Engineer: What are the two sequences we start from?

Analyst: The target is the small ribosomal subunit protein bS6 from an unclassified Hydrogenobaculum, possibly one domain of it.

Target: MSSKHYRAQRMYESVVVFKPTLTEDEYNTKLNEVKDFIAKKGGNIVHEEDWGTKNLAYKISGFGHGRYHFFKIFSTNPQLPNDLDFYYKINEDVIRWLNILSKETNEEKVSQ

The binder is an antibody Fv, a heavy and a light variable domain.

Starting design: VH: QVQLQQSGPGLVKPSGTLSLTCAVSGASISSIKLLSWVRQSPGRGLEWIGGIFNGGSIHYSPSLKSRVTMSVDQPKNQFSLHLTSVTAADTAVYYCARFGPSDSYWGQGTLVTVSS VL: DIQLTQSPSSLSVSVGDRVTITCRASQAISSLVAWYQQKPGKAPKLLLYAANFLQSGVPSRFSGSGSGTDFTLTISSLQPEDFATYYCQHNGYISFFGGGTKVEIK

A model of the two together, with the target as the first chain:
Amino acid sequence: MSSKHYRAQRMYESVVVFKPTLTEDEYNTKLNEVKDFIAKKGGNIVHEEDWGTKNLAYKISGFGHGRYHFFKIFSTNPQLPNDLDFYYKINEDVIRWLNILSKETNEEKVSQ
Amino acid sequence: QVQLQQSGPGLVKPSGTLSLTCAVSGASISSIKLLSWVRQSPGRGLEWIGGIFNGGSIHYSPSLKSRVTMSVDQPKNQFSLHLTSVTAADTAVYYCARFGPSDSYWGQGTLVTVSS
Amino acid sequence: DIQLTQSPSSLSVSVGDRVTITCRASQAISSLVAWYQQKPGKAPKLLLYAANFLQSGVPSRFSGSGSGTDFTLTISSLQPEDFATYYCQHNGYISFFGGGTKVEIK
């Protein structure tokens, strides 16, 4: 009798704010680095939005505005939000971020 | 690109104070998330001494905390190490280093010898 | 306090061998683990970051894996320039280095 293995499938929402001094080419390079990190840590980006440059309610790292990007990420890796949180925290091009769990469903994984 | 240039004396007397400075170019120190001092005794492993973490708080290795201080001179964009009451065990190559999520930059290293 | 224990402390190997070095944390840590190569008289050189990302310009024979407490560096086919000492590192409020692994010619 084969055993069943369960991994929770989770939807995360990630908002990242980049410093506004990046050129468009630099921004795209840094954004792609974030996407590569998400993918290698077991995240599947199912939706994203470029929210553009927005004013901040208060200065962060001397900036009064920042460039916002939004991800919806499917993953069965429960460590993804912690790894991504720390990645943003030590990333000098990132001035603000928020990662939240928005949905959790269980996905049955059948062993062969 | 961040560059780190170290300066300070390479010879210190026992019981004295080891003092080193890391001059940062290519970025303001206030924008750097992880900036540290690391040392390596001859033929030995790397030892983290302390550093600045995220927004300017300074943290020290528990084993050295009683003897070490670090400071930032923001106008000069410099990061300094002071280690007091030195002995021969403090003889090492000292590095300042910036650690990022996908890269690291190291100063050139400074051999400090503790000798009479 | 978190400790990183590398094993083995040294290896005697031949060109072409597969090399595996492990780094074990005393408690679960984030996957922001770096691997460095150091040759005598030089500052450490970053090989891998975030456990499994290859730094630009580093040959693809180097790879990394792991999460939680167990991390590995693998060299799929050792080359003459790969004889060096290797260190793992985890960065946080307090940064930690492993004790190092010296890879020597047999």
């Amino acid at each position: 009798m084969s055993s069943k293995h369960y991994r929770a499938q989770r939807m995360y929402e990630s908002v990242v704010v980049f410093k506004p001094t990046l050129t468009e080419d630099e921004y795209n390079t840094k954004l792609n680095e974030v996407k590569d990190f998400i993918a290698k840590k077991g995240g599947n980006i199912v939706h994203e939005e470029d929210w553009g440059t927005k004013n901040l309610a208060y200065k962060i790292s001397g900036f009064g505005h920042g460039r916002y990007h939004f991800f919806k990420i499917f993953s069965t890796n429960p460590q993804l939000p912690n790894d991504l949180d720390f990645y943003y925290k030590i990333n000098e091009d990132v001035i603000r971020w928020l990662n939240i769990l928005s949905k959790e469903t269980n996905e049955e994984k059948v062993s062969q | 690109q961040v560059q780190l240039q170290q300066s300070g004396p390479g010879l210190v007397k026992p019981s004295g104070t080891l003092s080193l400075t890391c001059a940062v170019s290519g970025a303001s120190i206030s924008s750097i998330k992880l900036l540290s001092w690391v040392r390596q005794s001859p033929g030995r492993g790397l030892e983290w001494i302390g550093g600045i973490f995220n927004g300017g708080s300074i943290h020290y290795s528990p084993s050295l905390k009683s003897r070490v201080t670090m400071s930032v001179d923001q106008p000069k964009n410099q990061f300094s190490l002071h280690l007091t009451s030195v002995t021969a065990a403090d003889t090492a190559v000292y590095y300042c280093a910036r650690f990022g999520p996908s890269d690291s930059y190291w100063g050139q290293g400074t051999l400090v010898t503790v000798s009479s | 306090d978190i400790q990183l224990t590398q094993s083995p402390s040294s290896l005697s190997v031949s060109v072409g061998d597969r090399v595996t070095i492990t780094c074990r944390a005393s408690q679960a840590i984030s996957s922001l683990v770096a691997w460095y190569q150091q040759k005598p008289g030089k500052a450490p050189k970053l090989l891998l970051y975030a456990a499994n990302f290859l730094q630009s310009g580093v040959p693809s024979r180097f790879s990394g894996s792991g999460s939680g407490t167990d991390f590995t560096l693998t060299i799929s086919s050792l080359q003459p320039e790969d004889f060096a000492t290797y260190y793992c590192q985890h960065n946080g409020y307090i940064s930690f280095f492993g004790g190092g692994t010296k890879v020597e010619i047999k």

I mark binder residues H: or L: by chain and call the others target residues. Numbering runs sequentially along each chain as shown. Every structure here is computed, and every verdict on binding is a prediction drawn from the modelled interface, not a measurement.

Engineer: Where does the starting design sit?

Analyst: Mostly on two target helix stretches, around Asp36 to Lys41 and Gln79 to Ile90, plus the loop residues that follow. The heavy chain covers the later end. H:Lys33 packs on target Ile90, Asn91 and Glu92, and its backbone hydrogen-bonds to Glu92. H:Leu34 packs on Ile90, H:Phe53 on Lys89, and H:Pro101 on Tyr87, Ile90 and Asn91, while H:Arg98 forms a salt bridge with Glu92. On the light chain, L:Ser31 hydrogen-bonds to Asp83 and L:Leu32 packs on Phe37, Phe86 and Ile90. L:Ala50, L:Asn52 and L:Phe53 cover the Asp36 to Lys41 stretch.

Engineer: Step 1 is L:F53H, in CDR-L2. Would it disrupt binding to the target?

Analyst: Yes, binding is predicted to be badly disrupted, so the starting design stays the running best. L:Phe53 packs on target Asp36, Phe37 and Lys40; L:His53 keeps Phe37 and Lys40 but loses Asp36. H:Lys33 gains a side-chain hydrogen bond to the backbone of Lys89, which doesn't rescue the design. A likely reason is that histidine's smaller, more polar ring is a poorer partner for Phe37.

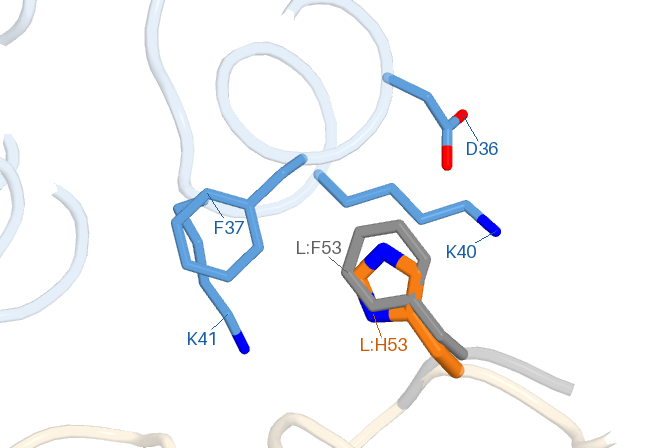
L:F53H with target Asp36, Phe37, Lys40 and Lys41; the old side chain is gray, the new one orange and the target's residues blue. These views use one predicted model apiece and draw its polar contacts as dashes; the text goes by what most predictions agree on, which may be fewer bonds.

Engineer: Step 2 tries L:F53Y at the same position. Is binding preserved in that variant?

Analyst: No, it's predicted to be much reduced, and the running best is unchanged. L:Tyr53 gains a hydrogen bond to the backbone of target Asp36 and still packs on Lys40, but its packing on Phe37 is gone. L:Asn52 also loses its hydrogen bond to Lys41, while L:Leu32 picks up Tyr87. Tyrosine keeps the aromatic ring, so the added polar hydroxyl is the probable culprit.

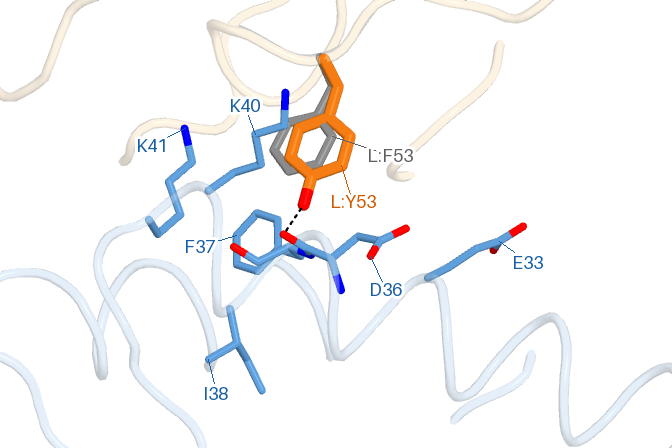
L:F53Y with target Glu33, Asp36, Phe37, Ile38, Lys40 and Lys41.

Engineer: Step 3 moves to CDR-L1 with L:L32V. Is this variant a stronger or weaker binder than the running best?

Analyst: Weaker, by prediction, so the mutation is dropped. L:Leu32 packs on target Phe37, Phe86 and Ile90, whereas L:Val32 reaches only Phe86. L:Phe53 loses Asp36 as well, though H:Lys33 gains a hydrogen bond to the backbone of Lys89. Valine is just as greasy but smaller, which probably leaves the pocket underfilled.

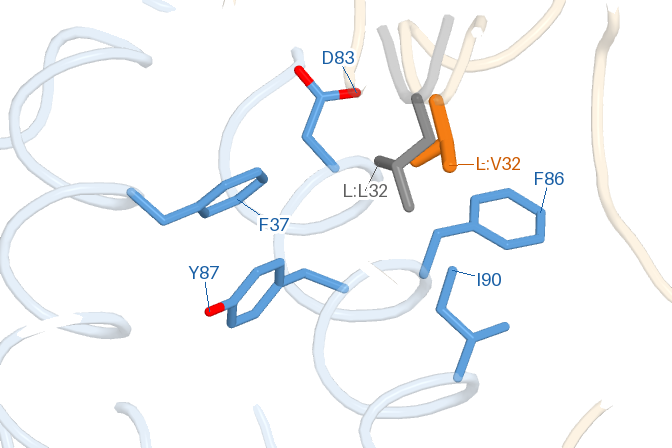
L:L32V with target Phe37, Asp83, Phe86, Tyr87 and Ile90.

Engineer: Step 4 is L:S30H, also in CDR-L1. Would it disrupt binding?

Analyst: No, it's predicted to enhance binding, and L:His30 is carried forward in the new running best. L:Ser30 only grazes target Asp83 and Phe86; L:His30 packs on Asn82 and Phe86. L:Ala50 loses its packing on Phe37 in exchange. The larger aromatic ring plausibly gives Phe86 a better surface than a small serine can.

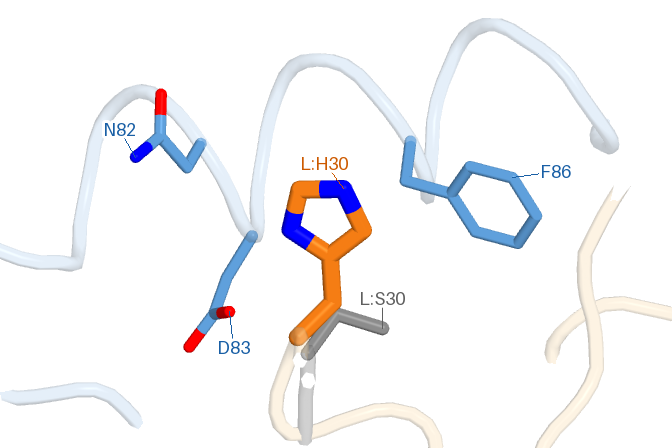
L:S30H with target Asn82, Asp83 and Phe86.

Engineer: Step 5 returns to L:Leu32, this time with L:L32W. Is binding preserved?

Analyst: No, it's predicted to be reduced, so leucine stays. In the running best, L:Leu32 packs on target Phe37, Asp83, Phe86 and Tyr87. L:Trp32 gives up Asp83 and gains Ile90, so the contact list hardly shrinks and doesn't explain the loss. Crowding by the much bulkier side chain is one possibility.

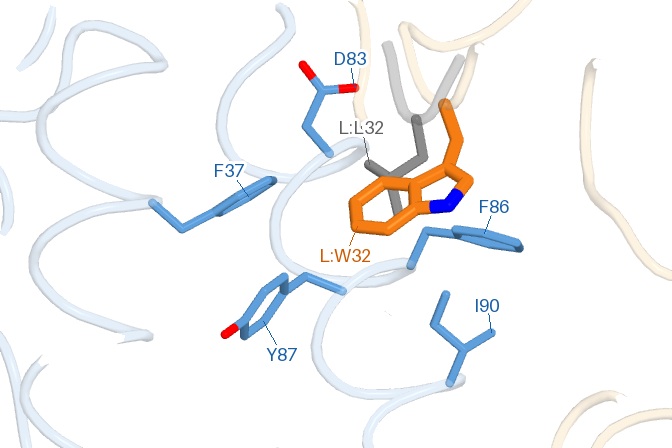
L:L32W with target Phe37, Asp83, Phe86, Tyr87 and Ile90.

Engineer: Step 6 combines three mutations: H:K33L, H:F53Y and L:F53L. Is the variant stronger or weaker than the running best?

Analyst: Much weaker, by prediction, and none of the three is kept. The model doesn't settle on a pose it can trust, so there are no new contacts to read. What's at stake is clear from the old ones: H:Lys33 on target Ile90, Asn91 and Glu92, H:Phe53 on Lys89, and L:Phe53 on Asp36, Phe37 and Lys40. Losing the lysine's positive charge beside Glu92 may contribute, but the step can't divide the blame.

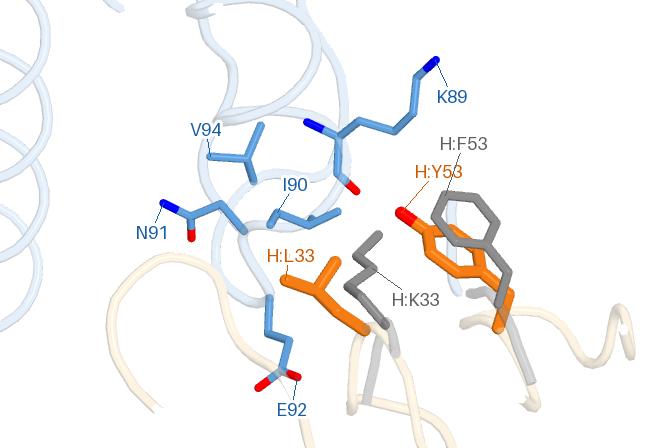
H:K33L and H:F53Y, laid onto the earlier design's pose, with target Lys89, Ile90, Asn91, Glu92 and Val94.

Engineer: Step 7 is another triple: H:S31K in CDR-H1, H:P101F in CDR-H3 and L:F53M. Would it disrupt binding?

Analyst: Yes, severely, according to the prediction, and the running best stands. H:Ser31 merely brushes target Glu92, while H:Lys31 hydrogen-bonds to the backbone of Ser61. H:Phe101 keeps Tyr87 and Ile90 and swaps Asn91 for Phe37. L:Met53 keeps Phe37 and Lys40 but loses Asp36. Elsewhere, H:Phe53 gains Phe86, H:Lys33 loses its packing on Asn91, and L:Asn52 loses its hydrogen bond to Lys41. L:Met53 lacks the aromatic ring, which may hurt, but the three effects can't be separated.

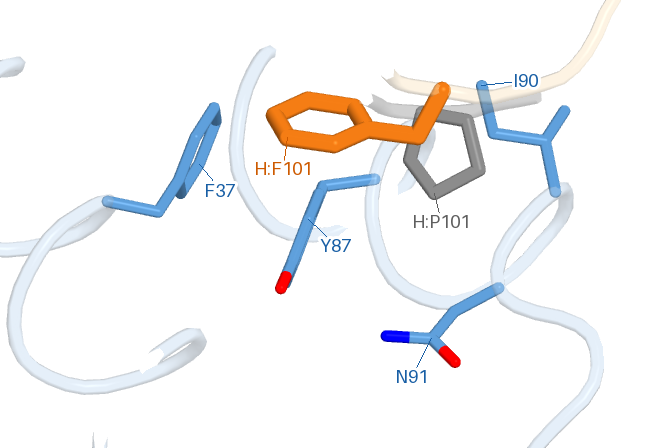
H:P101F with target Phe37, Tyr87, Ile90 and Asn91.

Engineer: Step 8 goes to CDR-L3 with L:N91D. Is binding preserved?

Analyst: No, it's predicted to be greatly reduced, so L:Asn91 remains. That asparagine makes only slight contact with target Phe86, and with aspartate the model offers no reliable pose. A plausible reason is that a negative charge is unwelcome next to a nonpolar ring.

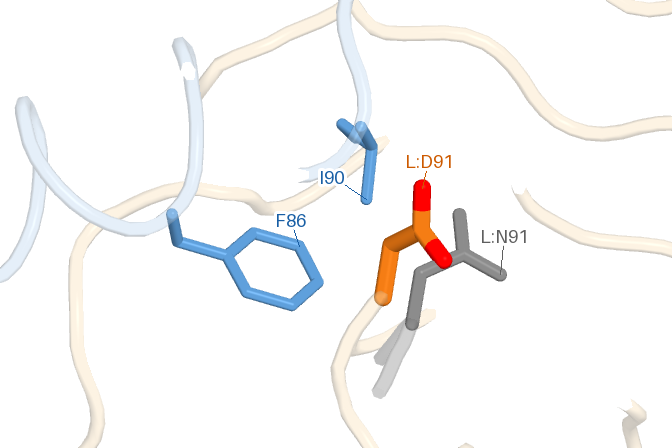
L:N91D with target Phe86 and Ile90.

Engineer: Step 9 brings together H:F53I, L:H30S and L:L32F. Stronger or weaker than the running best?

Analyst: Weaker, by prediction, and all three are set aside. H:Ile53 has no lasting contact with the target, where H:Phe53 packs on Lys89. L:Ser30 falls back to grazing Asp83, losing the histidine's packing on Asn82 and Phe86. L:Phe32 keeps every contact of L:Leu32 and adds Ile90. L:H30S simply undoes step 4, so it likely accounts for part of the loss; the shares of the other two are unknown.

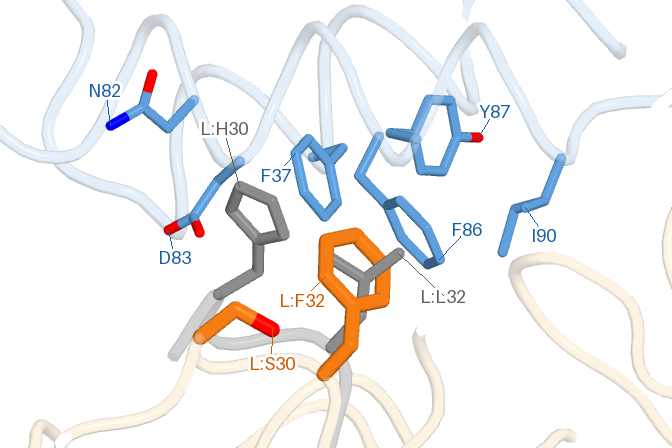
L:L32F and L:H30S with target Phe37, Asn82, Asp83, Phe86, Tyr87 and Ile90.

Engineer: Step 10 is L:N52E in CDR-L2, facing two target lysines. Would it disrupt binding?

Analyst: Yes, the prediction is for weaker binding, and L:Asn52 stays. The asparagine packs on target Lys40, with a backbone hydrogen bond to it and another hydrogen bond to Lys41. L:Glu52 keeps only the packing. H:Lys33 gains hydrogen bonds to the backbones of Lys89 and Val94 but loses its packing on Asn91, and L:Ala50 regains Phe37. The opposite charge looks attractive, yet no salt bridge appears in the model; perhaps glutamate's longer side chain doesn't suit this spot.

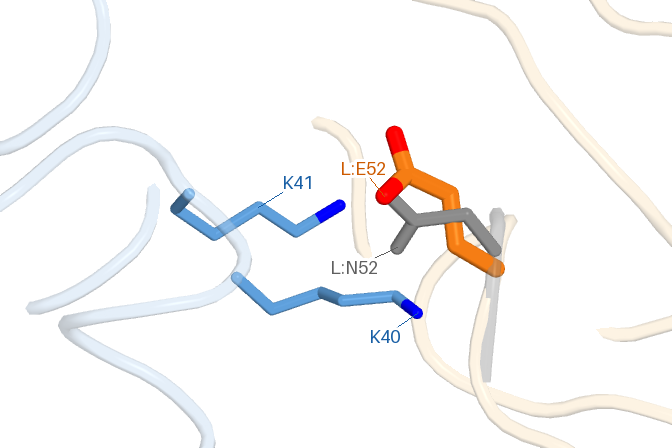
L:N52E with target Lys40 and Lys41.

Engineer: Step 11 makes a small change next door, L:A51V. Is binding preserved?

Analyst: No, it's predicted to be reduced, so alanine stays. Both L:Ala51 and L:Val51 have only marginal contact with target Lys41, and nothing else changes in the contacts. They leave this result unexplained.

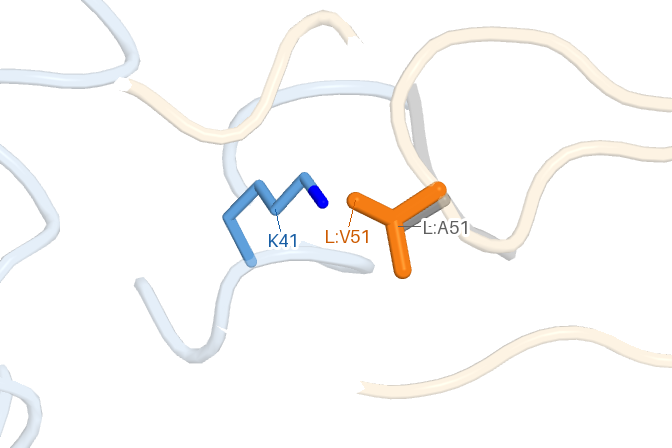
L:A51V with target Lys41.

Engineer: Step 12 is H:R98I, in CDR-H3. Is the variant stronger or weaker than the running best?

Analyst: Much weaker, by prediction, and the arginine is retained. H:Arg98 forms a salt bridge with target Glu92. Isoleucine carries no charge and can't replace it, which is the likely reason, and the modelled complex no longer has a dependable pose.

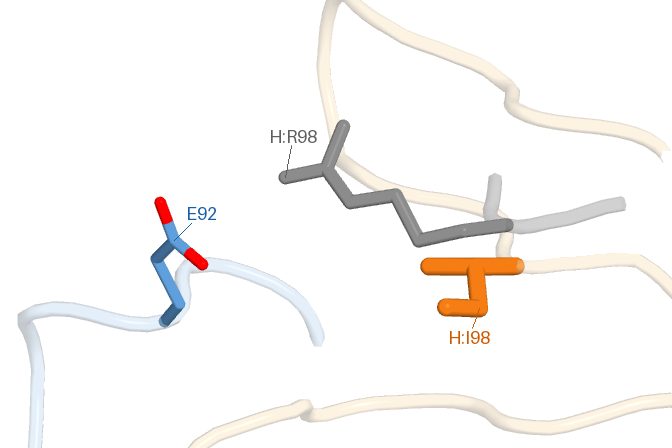
H:R98I with target Glu92.

Engineer: Step 13 is H:L34I, in CDR-H1. Would it disrupt binding?

Analyst: No, binding looks undisturbed in the prediction, but there's no gain either, so H:Leu34 stays in the running best. Both side chains pack on target Ile90, and H:Phe53 additionally touches Phe86. Leucine and isoleucine are similar in size and greasiness, which fits the near tie.

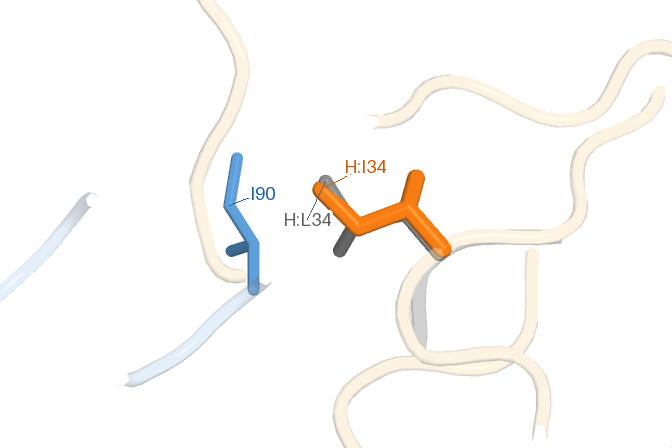
H:L34I with target Ile90.

Engineer: Step 14 returns to CDR-L3 with L:N91L. Is binding preserved?

Analyst: Preserved and improved, by prediction, so L:Leu91 joins L:His30 in the new running best. Its own contacts stay light, on target Phe86 and now Ile90, where L:Asn91 touches only Phe86. L:Ala50 also packs on Phe37 again. A nonpolar side chain presumably suits these nonpolar neighbors better than a polar one.

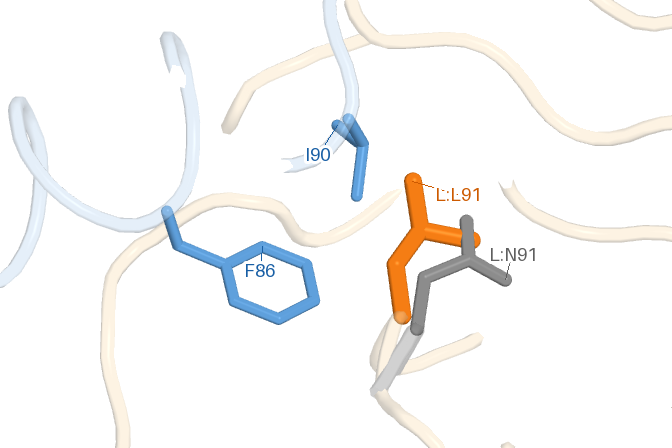
L:N91L with target Phe86 and Ile90.

Engineer: Step 15 makes three mutations at once: H:F53W, L:N52D and L:Y93D. Stronger or weaker than the running best?

Analyst: Stronger, by prediction, and all three are carried forward. H:Phe53 packs on target Lys89 alone, while H:Trp53 covers Phe86, Lys89 and Ile90. L:Asp52 trades the asparagine's hydrogen bonds for a salt bridge with Lys41 and still packs on Lys40. L:Tyr93 scarcely meets Lys89, but L:Asp93 forms a salt bridge with it. H:Lys33 gains hydrogen bonds to the backbones of Tyr87's neighbors Tyr88 and Lys89, H:Ile32 packs on Glu92, and L:Leu32 loses Ile90. Broader aromatic packing and two new charge pairs are a sensible explanation, though the step doesn't show which mutation matters most.

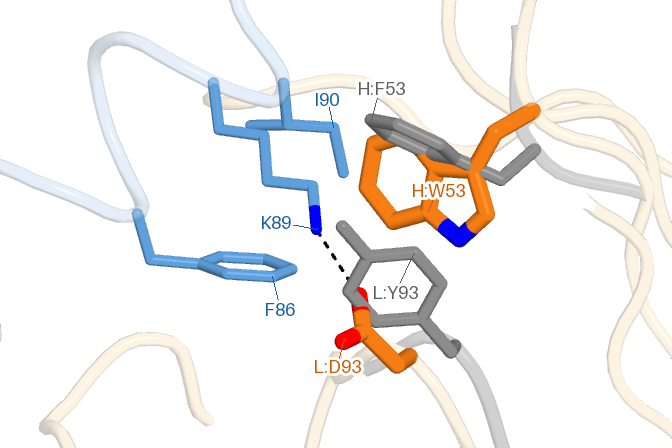
H:F53W and L:Y93D with target Phe86, Lys89 and Ile90.

Engineer: Step 16 is H:R98K. Would it disrupt binding?

Analyst: No, binding is predicted to hold at about the same level, so the running best keeps its arginine. H:Lys98 preserves the salt bridge with target Glu92, although H:Ile32 loses its packing there. Keeping the positive charge probably explains the parity.

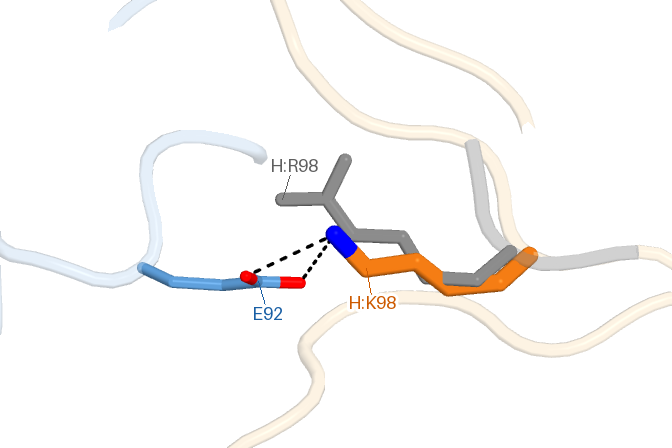
H:R98K with target Glu92.

Engineer: Which design comes out best overall?

Analyst: The one from step 15, predicted to bind far better than the start. It carries H:F53W, L:S30H, L:N52D, L:N91L and L:Y93D.

Final design: VH: QVQLQQSGPGLVKPSGTLSLTCAVSGASISSIKLLSWVRQSPGRGLEWIGGIWNGGSIHYSPSLKSRVTMSVDQPKNQFSLHLTSVTAADTAVYYCARFGPSDSYWGQGTLVTVSS VL: DIQLTQSPSSLSVSVGDRVTITCRASQAIHSLVAWYQQKPGKAPKLLLYAADFLQSGVPSRFSGSGSGTDFTLTISSLQPEDFATYYCQHLGDISFFGGGTKVEIK

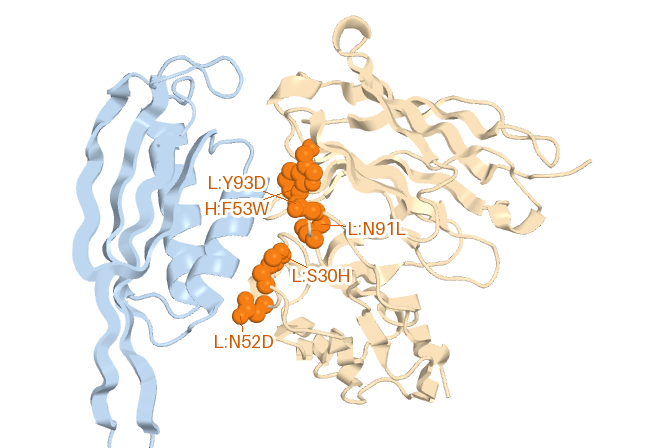
The whole final complex, target pale blue and binder pale orange, with the side chains that differ from the start as orange spheres.

Engineer: What does this target want from a binder?

Analyst: The predictions favor greasy side chains for its nonpolar patches and matched charges at the edges. At L:53, phenylalanine is the one to keep against Asp36, Phe37 and Lys40: histidine and tyrosine each fail badly alone, and leucine and methionine appear only in failing combinations. L:32 favors leucine, since valine and tryptophan are each worse, and phenylalanine does no better within a losing triple. Near Phe86, histidine beats serine at L:30, and L:91 favors leucine over asparagine, with aspartate to be avoided.

On the charged side, H:98 needs a positive residue for Glu92; arginine and lysine are about equal, and isoleucine is a poor choice. Aspartates at L:52 and L:93 pair with Lys41 and Lys89, and tryptophan at H:53 spreads over Phe86, Lys89 and Ile90, but these three are supported only as a set. Glutamate at L:52 is disfavored, so charge alone isn't enough there. H:Lys33 and H:Pro101 make many contacts and are best left alone, though their replacements are tested only in combinations. H:34 tolerates leucine or isoleucine, and L:51 favors alanine over valine for reasons the contacts don't reveal.